Antibody replacements against an Asp23/Gls24 family protein

An arginine on one of the target's strands sits among the antibody's aromatic side chains, paired with a glutamate. The target is an Asp23/Gls24 family envelope stress response protein from Novibacillus thermophilus, possibly a single domain of it, and the binder is an antibody Fv. All structures and binding outcomes here come from computer prediction, not experiment.

Target sequence: MKTMEHQDWTPFDQTALGTVEIAPEVIEFIAGTAALDVEGVHALSGGFVGDIQEKLGRKNVRKGIRVRIGDQEVEVALSVIMVYGSSIPRVANELQHKVKQSIETMTSLTVKRVNVYVTGVAWDK

Starting antibody: VH: EVQLVESGGGLVQPKGSLKLSCATSGFTFSNYEMHWVRQAPGKDLEWVARIGSKFNEGATYYAASVKDRITISRDDSQSMLYLEMNSLRSEDTAMYYCVRDPWSGGGGELEFWGQGTTLTVSS VL: EIQMTQTTSSLSASLGDRVTISCRASQDISKYLNWYQQQPDGAVKLLIYYADDLQSGVPSRFSGSGSGTDYSLTITNLEQEDIATYFCQQYLSSSLTFGGGTKLEIK

Here is the predicted structure of the unmutated complex.
């Protein structure tokens, strides 16, 4: 979220015809598509580290993606299940870069941070 | 300009009920998680309740101290946040703040605060 | 629930000083920690989020640090407008909790 004097969902500069705003759902879709394309990622999960209350009220967060919109920048948090036997550090690093690149390519937003929470492992069958 | 304006406070007798309102403007209200935070006179800030955006299907959470007596709700078509409070007690006397969260869901960053409205529960 | 402790309730300092305000969580909160400034008139604003990220519009003389259970807010070159009460708050849990606050006064 933006907190400057007119900060809100306007991550792009004003155009000659007005403003362009990007809904968080669009960013979630981009991030999710990119994340599921990374070899070693089994699935997105609804669990985030330390969020004991998730199952009680955060049903959309069960997609495993949360987005923070700031002043012309975004932060993304991903909760993932990795394929058993994958190198978690390597897969997480690739995941961070792919998500950042996908969001920045499709939008003018800067991705400040991509946090990856590995909540489980699973066989890729 | 982001604006959050609370109203509906006042003097209420114990066991009474009150509904607080927060009129918002300057942003697309339905995209944001919202909170109520209160502060009793001379006391610490206390988080009361939160309600998710349309992307979180309006999921609600409450502080344990107010569960079952308080309902948070929102009207996205009118850009309004509400806090309905029942069975009021003296410990509910406080300044109540409407607060915007920058996250699409599951946030917890209390980014913009209204000026607050005062609820006083008489003895 | 996660308890936040600010053991110093009041702090006095001179203009131009550097002050550090501490906050401790009852468990590891993985930098999910915010700092707020409450003015004497009751107005509240976010200063620092995620332990060390500066909120837009906040002067750079404010900074945050810490990890695990121990966190700090540092104010350098103290100014008159910094007279306020400072609160930490965790958001690891969906149930948000605040520290008890540290009131900063100028000598």
């Amino acid at each position: 979220m933006k907190t400057m004097e007119h900060q809100d969902w306007t991550p792009f500069d004003q155009t000659a015809l007005g403003t362009v705003e990007i809904a968080p759902e669009v960013i979630e879709f981009i991030a999710g598509t990119a994340a599921l394309d990374v070899e070693g990622v089994h699935a997105l999960s609804g669990g985030f580290v330390g969020d004991i209350q998730e199952k009680l009220g955060r049903k959309n967060v069960r997609k495993g993606i949360r987005v923070r919109i700031g002043d012309q920048e975004v932060e993304v948090a991903l909760s993932v299940i990795m394929v058993y036997g994958s190198s978690i550090p390597r897969v997480a690093n690739e995941l961070q870069h792919k998500v950042k690149q996908s969001i920045e390519t499709m939008t003018s937003l800067t991705v400040k941070r991509v946090n990856v929470y590995v909540t489980g492992v699973a066989w890729d069958k | 300009e982001v604006q959050l304006v609370e109203s509906g406070g006042g003097l209420v007798q114990p066991k009474g009920s009150l509904k607080l309102s927060c009129a918002t403007s300057g942003f697309t209200f339905s995209n944001y998680e919202m909170h109520w935070v209160r502060q009793a006179p001379g006391k610490d800030l206390e988080w009361v309740a939160r309600i998710g955006s349309k992307f979180n299907e309006g999921a609600t959470y409450y502080a344990a101290s107010v569960k079952d007596r308080i309902t948070i709700s929102r009207d996205d078509s009118q850009s309004m946040l509400y806090l309905e409070m029942n069975s009021l007690r003296s410990e509910d006397t406080a300044m109540y703040y409407c607060v915007r969260d920058p996250w699409s869901g599951g946030g917890g960053e209390l980014e913009f605060w209204g000026q607050g409205t005062t609820l006083t529960v008489s003895s | 629930e996660i308890q936040m402790t600010q053991t110093t309730s009041s702090l006095s300092a001179s203009l131009g000083d550097r002050v550090t305000i501490s906050c401790r969580a009852s468990q590891d909160i993985s930098k999910y920690l915010n700092w707020y400034q409450q003015q004497p008139d009751g107005a509240v604003k976010l200063l620092i989020y995620y332990a060390d990220d500066l909120q837009s519009g906040v002067p750079s003389r404010f900074s945050g640090s810490g990890s695990g259970t121990d966190y700090s807010l540092t104010i350098t070159n103290l100014e008159q407008e910094d007279i306020a009460t400072y609160f930490c708050q965790q958001y690891l849990s969906s149930s948000l909790t605040f520290g008890g606050g540290t009131k900063l006064e100028i000598k």

Antibody residues are marked HC (heavy chain) or LC (light chain), and unmarked residues belong to the target. Numbering is sequential along each chain.

That arginine is Arg68, and HC Pro102, HC Trp103, HC Glu109 and LC Tyr49 surround it. The heavy chain also reaches helical residues Pro24, Glu25 and Glu28, while the light chain meets Lys112, Arg113 and Tyr117. Each variant is built on and compared with the baseline, the best design so far.

What does HC Ser104Gly do in CDR-H3?

Result: It is predicted to diminish binding sharply, and no reliable pose emerges. The serine touches Pro24, hydrogen-bonds to Glu28 and pairs its backbone with Val67. Glycine lacks the hydroxyl and allows more backbone motion, which probably loosens this anchor. The baseline stays.

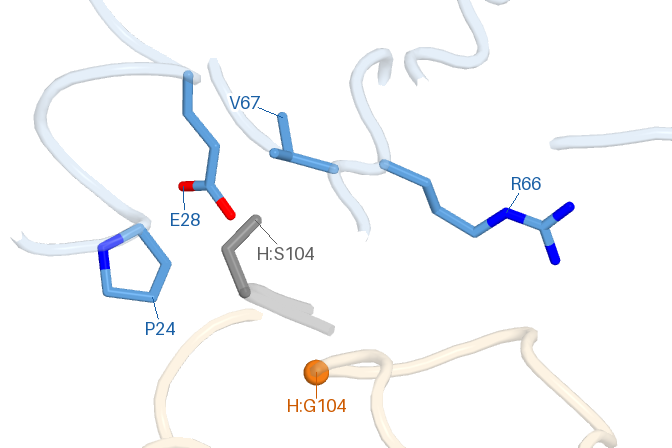
HC Ser104Gly near Pro24, Glu28, Arg66 and Val67, with the old side chain gray, the new one orange and target residues blue. Only one of the repeated predictions is pictured each time, with dashes for its possible hydrogen bonds; the description keeps to bonds found in a majority of the models.

How does HC Phe27Leu + HC Thr28Glu + HC Pro102Tyr + HC Glu109Gly, spanning CDR-H1 and CDR-H3, fare?

Result: Predicted affinity is far lower, with no trustworthy pose, so the set is dropped. HC Phe27 has no consistent target contact, but HC Thr28 hydrogen-bonds to Glu21, where a glutamate could be repelled. The other replacements remove a proline lying against Arg68 and a salt bridge to it. Any of these could contribute.

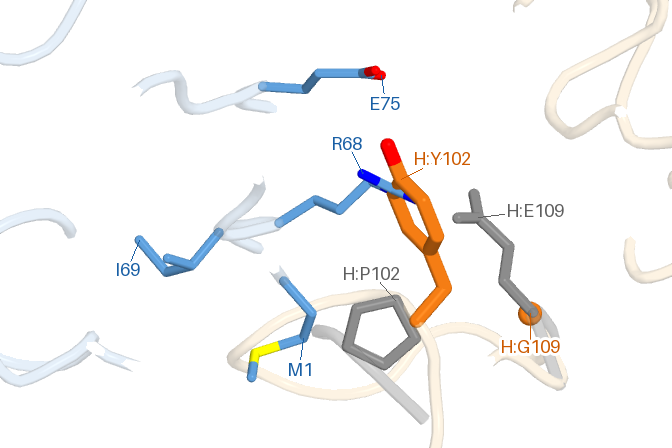
HC Pro102Tyr and HC Glu109Gly laid onto the baseline pose, near Arg68, Ile69 and Glu75.

What follows from HC Trp103Phe in CDR-H3?

Result: This is computed to be highly unfavorable and is discarded. Tryptophan spreads across Arg66, Val67, Arg68 and Glu75, whereas the variant cannot be placed with confidence. A broad ring system suits the flat faces and long stems of arginines, and phenylalanine probably covers too little of them.

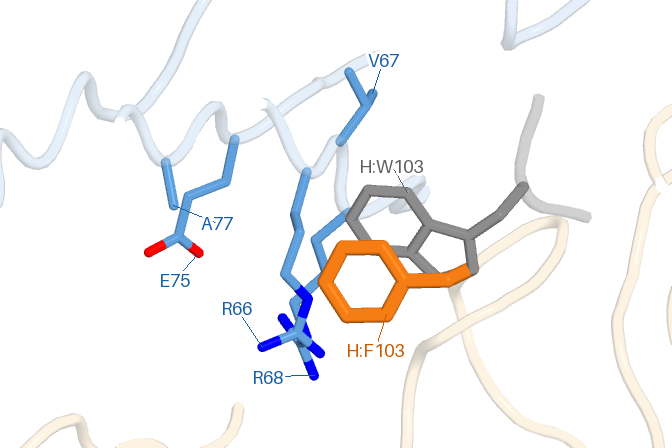
HC Trp103Phe beside Arg66, Val67, Arg68, Glu75 and Ala77.

What about HC Arg50Lys + HC Asp101Ser, in CDR-H2 and CDR-H3?

Result: The pair is predicted to be strongly deleterious, leaving the pose uncertain and the baseline unchanged. Neither original residue consistently touches the target, so the contacts offer no explanation. They may support the antibody's own loops.

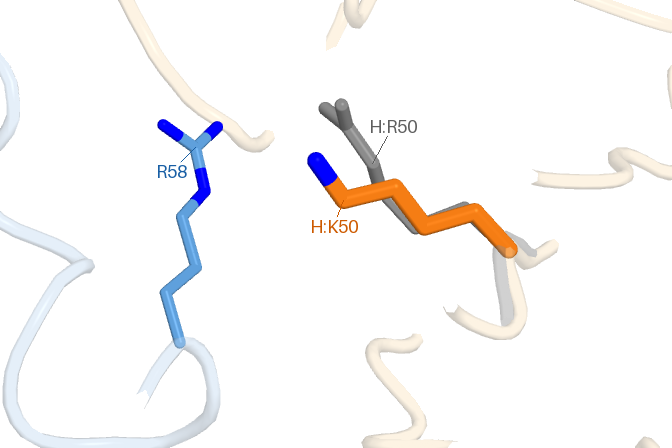
HC Arg50Lys laid onto the baseline pose, with Arg58.

How does the complex respond to HC Phe55Glu + LC Tyr32Trp, in CDR-H2 and CDR-L1?

Result: Together they are predicted to boost binding greatly, and both enter the baseline. The phenylalanine rests on Pro24 and Glu25. In a shifted pose, the glutamate forms salt bridges with Arg58 and Arg62, although it lies near the like charges of Glu25 and Glu28. LC Trp32 trades the tyrosine's hydrogen bond to Tyr117 for ring contact with Phe48 and Tyr117. Charge pairing and aromatic packing may both help.

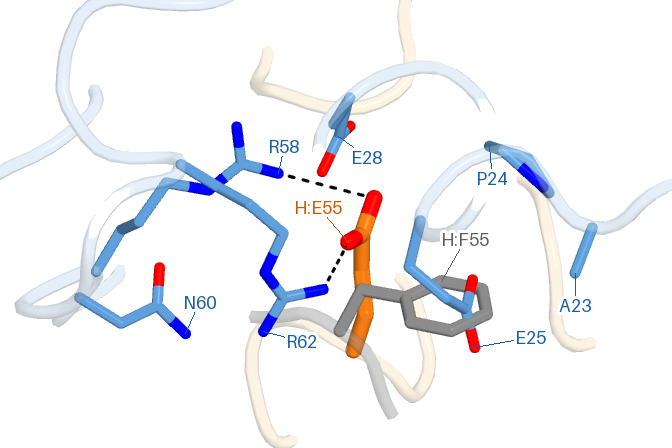
HC Phe55Glu among Pro24, Glu25, Glu28, Arg58 and Arg62.

What happens with HC Arg50Gly + HC Ser104Asp?

Result: They are predicted to weaken binding severely, with no dependable pose, and are rejected. HC Arg50 now leans on Ile52, a contact that glycine has no side chain to make. Aspartate would put a negative charge where the serine hydrogen-bonds to Glu28, so repulsion is another plausible cause.

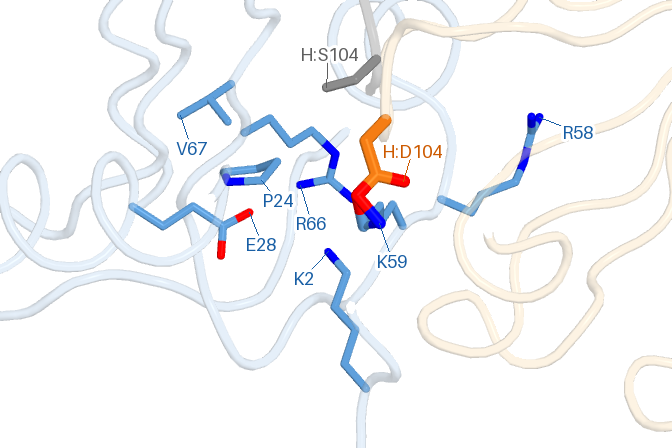
HC Ser104Asp near Pro24, Glu28, Arg58, Arg66 and Val67.

What is the effect of HC Ser53Asn + HC Asn56Asp in CDR-H2?

Result: Predicted affinity is higher, and both are carried forward. HC position 53 makes no lasting target contact before or after. At HC position 56, a hydrogen bond to Arg58 gives way to salt bridges with Arg58 and Arg62 and contact with Leu56. Matching this basic loop with an acid is the likelier explanation, though it is not tested alone.

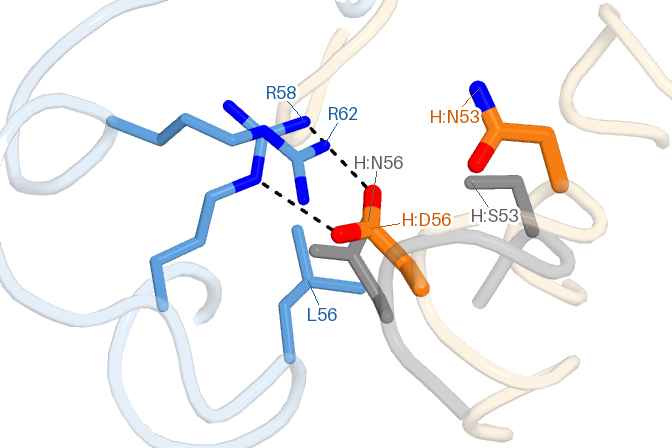
HC Asn56Asp and HC Ser53Asn with Leu56, Arg58 and Arg62.

Where does HC Glu33Ser + HC Arg50His + HC Glu55Asp + LC Tyr49Phe lead?

Result: The combination is computed to be very unfavorable and is set aside. HC Ser33, in CDR-H1, loses a faint contact with Leu56, and HC His50 no longer reaches Ile52. HC Asp55 pairs with Arg62 but sits near Glu25 and Glu28. In the framework, LC Phe49 still meets Arg68 but lacks the hydroxyl that bonds to Glu75 and Lys112. The pose moves, and HC Asp56 parts from Arg58. No single cause can be picked out.

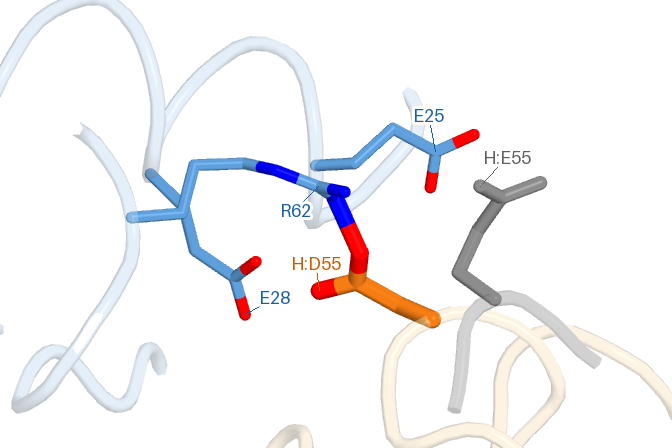
HC Glu55Asp near Glu25, Glu28 and Arg62.

How does HC Gly107Asn play out in CDR-H3?

Result: Predicted affinity is much lower, so glycine stays. It only grazes Arg66, while asparagine presses against that residue. The pose shifts, HC Ser104 loses Pro24 and Arg58, and HC Tyr61 leaves Lys55. The loop may need glycine's small size or backbone freedom more than an added contact.

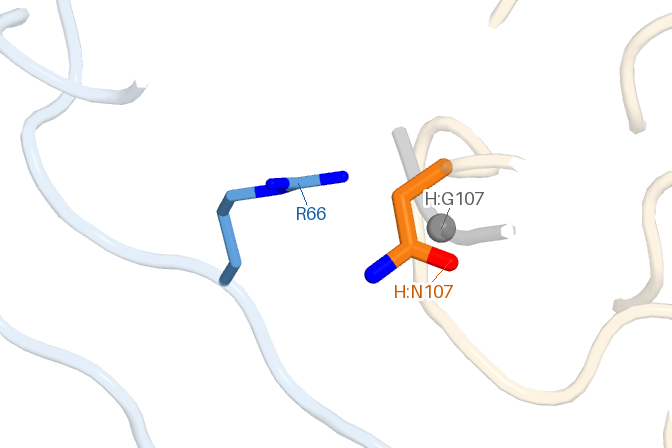
HC Gly107Asn beside Arg66.

What does HC Ser30Asn do in CDR-H1?

Result: It is predicted to be beneficial and joins the baseline. Neither side chain holds a contact with the target, so the interface does not explain the gain.

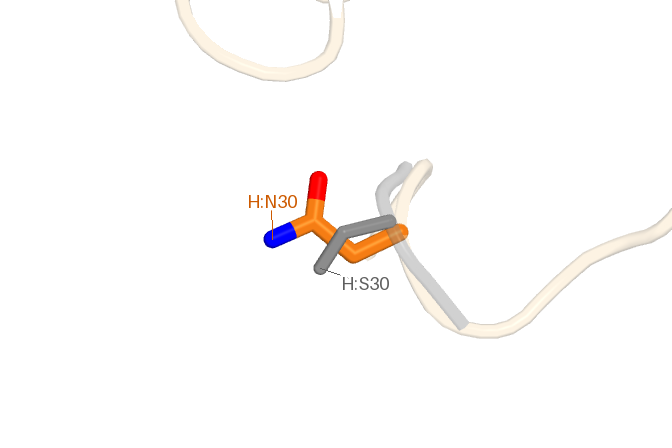
HC Ser30Asn, with no target residue close enough to be drawn.

What comes of HC Arg50Ser + LC Ser94Ala, in CDR-H2 and CDR-L3?

Result: The pair is predicted to diminish binding greatly and is not kept. Both original residues touch Ile52. Afterwards HC Ser50 has no steady partner, and LC Ala94 merely brushes Lys55. The pose changes, and HC Asp56 loses Leu56 and Arg58. Smaller side chains probably leave the helix carrying Ile52 less well supported.

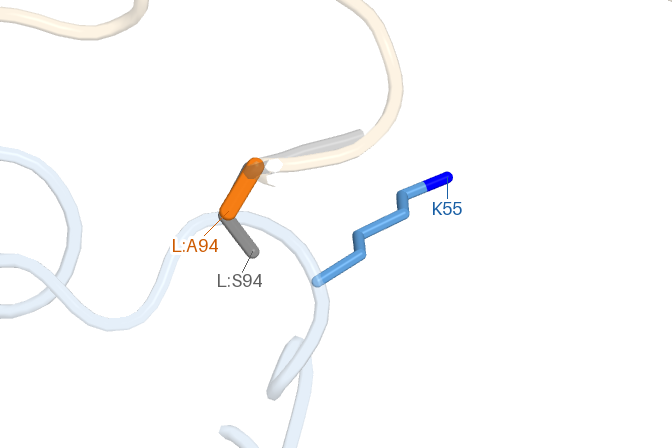
LC Ser94Ala near Lys55, with the old binder laid onto the new pose.

How does HC Glu109Asp + LC Tyr49Leu compare?

Result: It is predicted to be highly deleterious, yields no credible pose and is dropped. Both original residues flank Arg68. Aspartate keeps the charge but may be too short for the salt bridge, while leucine offers neither a flat ring for Arg68 nor a hydroxyl for Glu75 and Lys112.

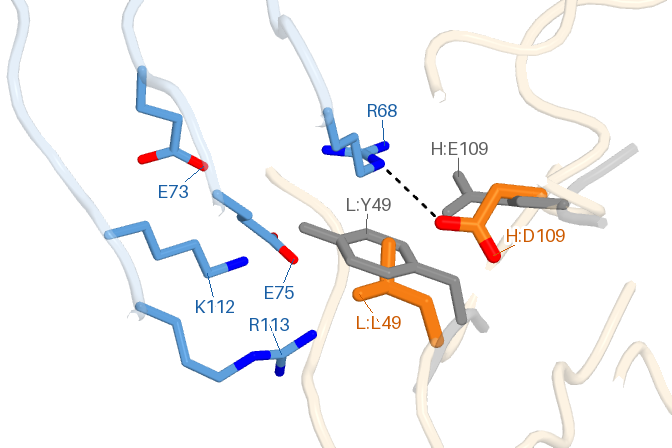
LC Tyr49Leu and HC Glu109Asp near Arg68, Glu75, Lys112 and Arg113.

And HC Trp103Ile + HC Glu109Leu in CDR-H3?

Result: These are predicted to weaken binding substantially, and the baseline stands. Isoleucine retains Arg66 but gives up Val67 and Arg68. Leucine touches Arg68 without balancing its charge, and HC Glu111 takes up a salt bridge there. HC Pro102 also loses its backbone bond with Ile69. Hydrophobicity alone seems insufficient along this strand.

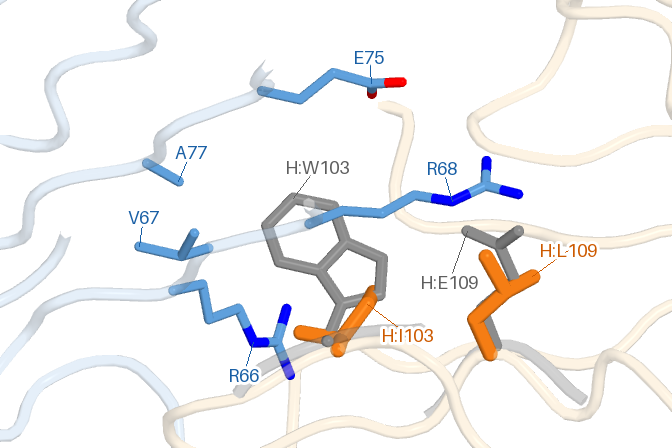
HC Trp103Ile and HC Glu109Leu with Arg66, Val67, Arg68, Glu75 and Ala77.

What does HC Asp56Glu + HC Ala59Ser + HC Ser104Thr + LC Ser30Met bring?

Result: The set is predicted to strengthen binding and becomes the baseline. HC Glu56 keeps Leu56 and Arg58, but loses Arg62 and approaches Glu28. In the same loop, HC Ser59 preserves the alanine's contact with Leu56 and adds a hydrogen bond to the Lys55 backbone. HC Thr104 retains Pro24, Glu28 and Val67, gaining a further bond to the Val67 backbone while losing the one to Arg58. In CDR-L1, where serine had no steady contact, LC Met30 lays its flexible nonpolar chain against Phe48 and Tyr117. The benefit cannot be assigned to one replacement.

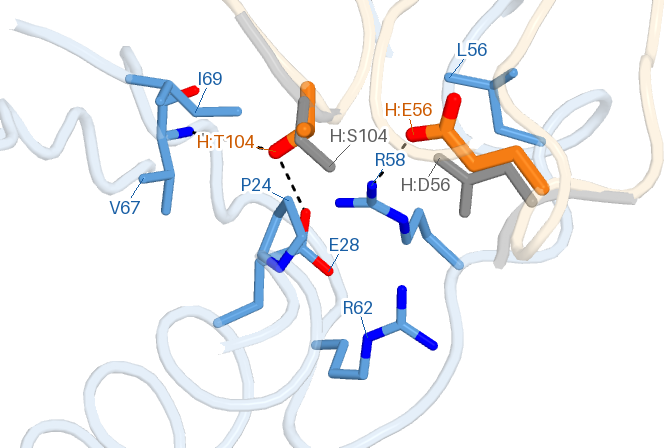
HC Ser104Thr and HC Asp56Glu near Pro24, Glu28, Leu56, Arg58, Arg62 and Val67.

What does HC Arg50Tyr change in CDR-H2?

Result: Predicted affinity is lower, and arginine is retained. Tyrosine still touches Ile52, and HC Glu56 gains a salt bridge with Arg62. However, HC Ser59 loses Lys55 and HC Tyr61 loses its hydrogen bond to Asp51. Arginine may therefore help position its neighbors as well as reach Ile52.

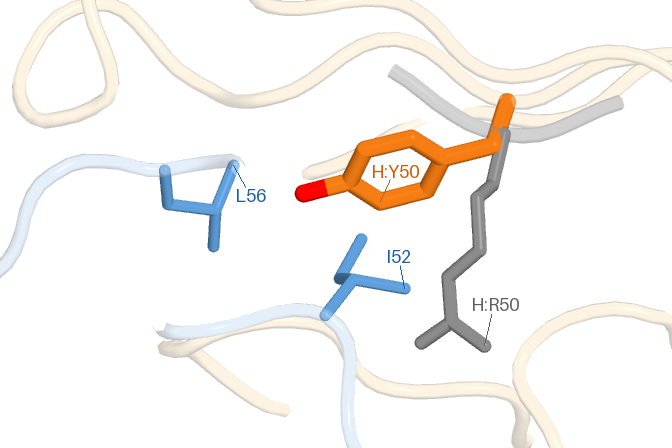
HC Arg50Tyr beside Ile52 and Leu56.

How does HC Arg50Met + HC Pro102Met fare?

Result: This is computed to be strongly unfavorable, with no convincing pose, and is not adopted. Methionine approaches the length of HC Arg50 but lacks its charge. HC Pro102 lies against Arg68 and bonds through its backbone to Ile69, an arrangement its rigid ring may stabilize. Either loss could matter.

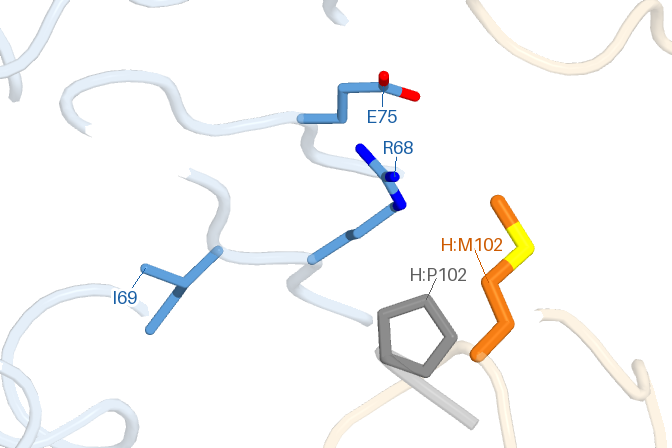
HC Pro102Met near Arg68, Ile69 and Glu75.

What follows from LC Tyr49Val + LC Tyr50Lys, at the start of CDR-L2?

Result: They are predicted to diminish binding, so both tyrosines stay. Valine loses Arg68, Glu75 and Lys112. LC Tyr50 rests on Arg113 and hydrogen-bonds to Asn115, whereas lysine only skims Tyr117 and brings positive charge toward an already basic patch. LC Trp32 also loses contacts, suggesting that these aromatic residues work together.

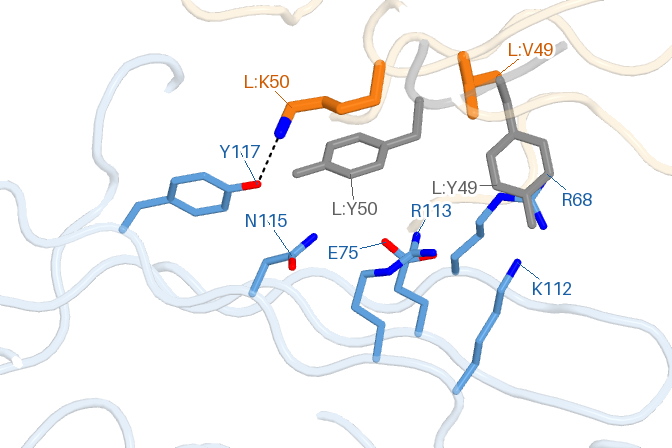
LC Tyr49Val and LC Tyr50Lys with Arg68, Glu75, Lys112, Arg113, Asn115 and Tyr117.

The best design overall carries HC Ser30Asn + HC Ser53Asn + HC Phe55Glu + HC Asn56Glu + HC Ala59Ser + HC Ser104Thr + LC Ser30Met + LC Tyr32Trp. Its predicted affinity is far higher than that of the starting antibody, and its interface is modelled with confidence.

Final antibody: VH: EVQLVESGGGLVQPKGSLKLSCATSGFTFNNYEMHWVRQAPGKDLEWVARIGNKEEEGSTYYAASVKDRITISRDDSQSMLYLEMNSLRSEDTAMYYCVRDPWTGGGGELEFWGQGTTLTVSS VL: EIQMTQTTSSLSASLGDRVTISCRASQDIMKWLNWYQQQPDGAVKLLIYYADDLQSGVPSRFSGSGSGTDYSLTITNLEQEDIATYFCQQYLSSSLTFGGGTKLEIK

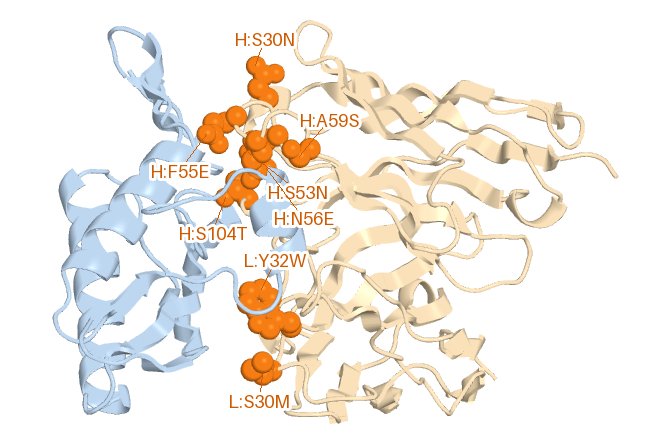
The final complex, with the target pale blue, the binder pale orange and side chains that differ from the start as orange spheres.

The predictions favor a binder centered on the strand from Arg66 to Ile69. That means a broad ring at HC Trp103, a small hydroxyl side chain at HC position 104 for Glu28, and glycine at HC position 107. HC Pro102, the long acid HC Glu109 and the hydroxyl-bearing ring of LC Tyr49 complete the setting for Arg68, although these are only ever replaced in combinations.

Around that center, the favored designs offer acids at HC positions 55 and 56 to Arg58 and Arg62, and large nonpolar surfaces at LC Met30 and LC Trp32 to Phe48 and Tyr117. HC Arg50, HC Ser59, HC Tyr61 and LC Ser94 hold the helix from Asp51 to Leu56, while LC Tyr50 and LC Asp53 meet the basic patch at Lys112 and Arg113.

The predictions argue against shrinking HC Trp103, removing the hydroxyl at HC position 104, enlarging HC Gly107 or replacing HC Arg50. With less certainty, they also discourage stripping the acid or the tyrosine from around Arg68.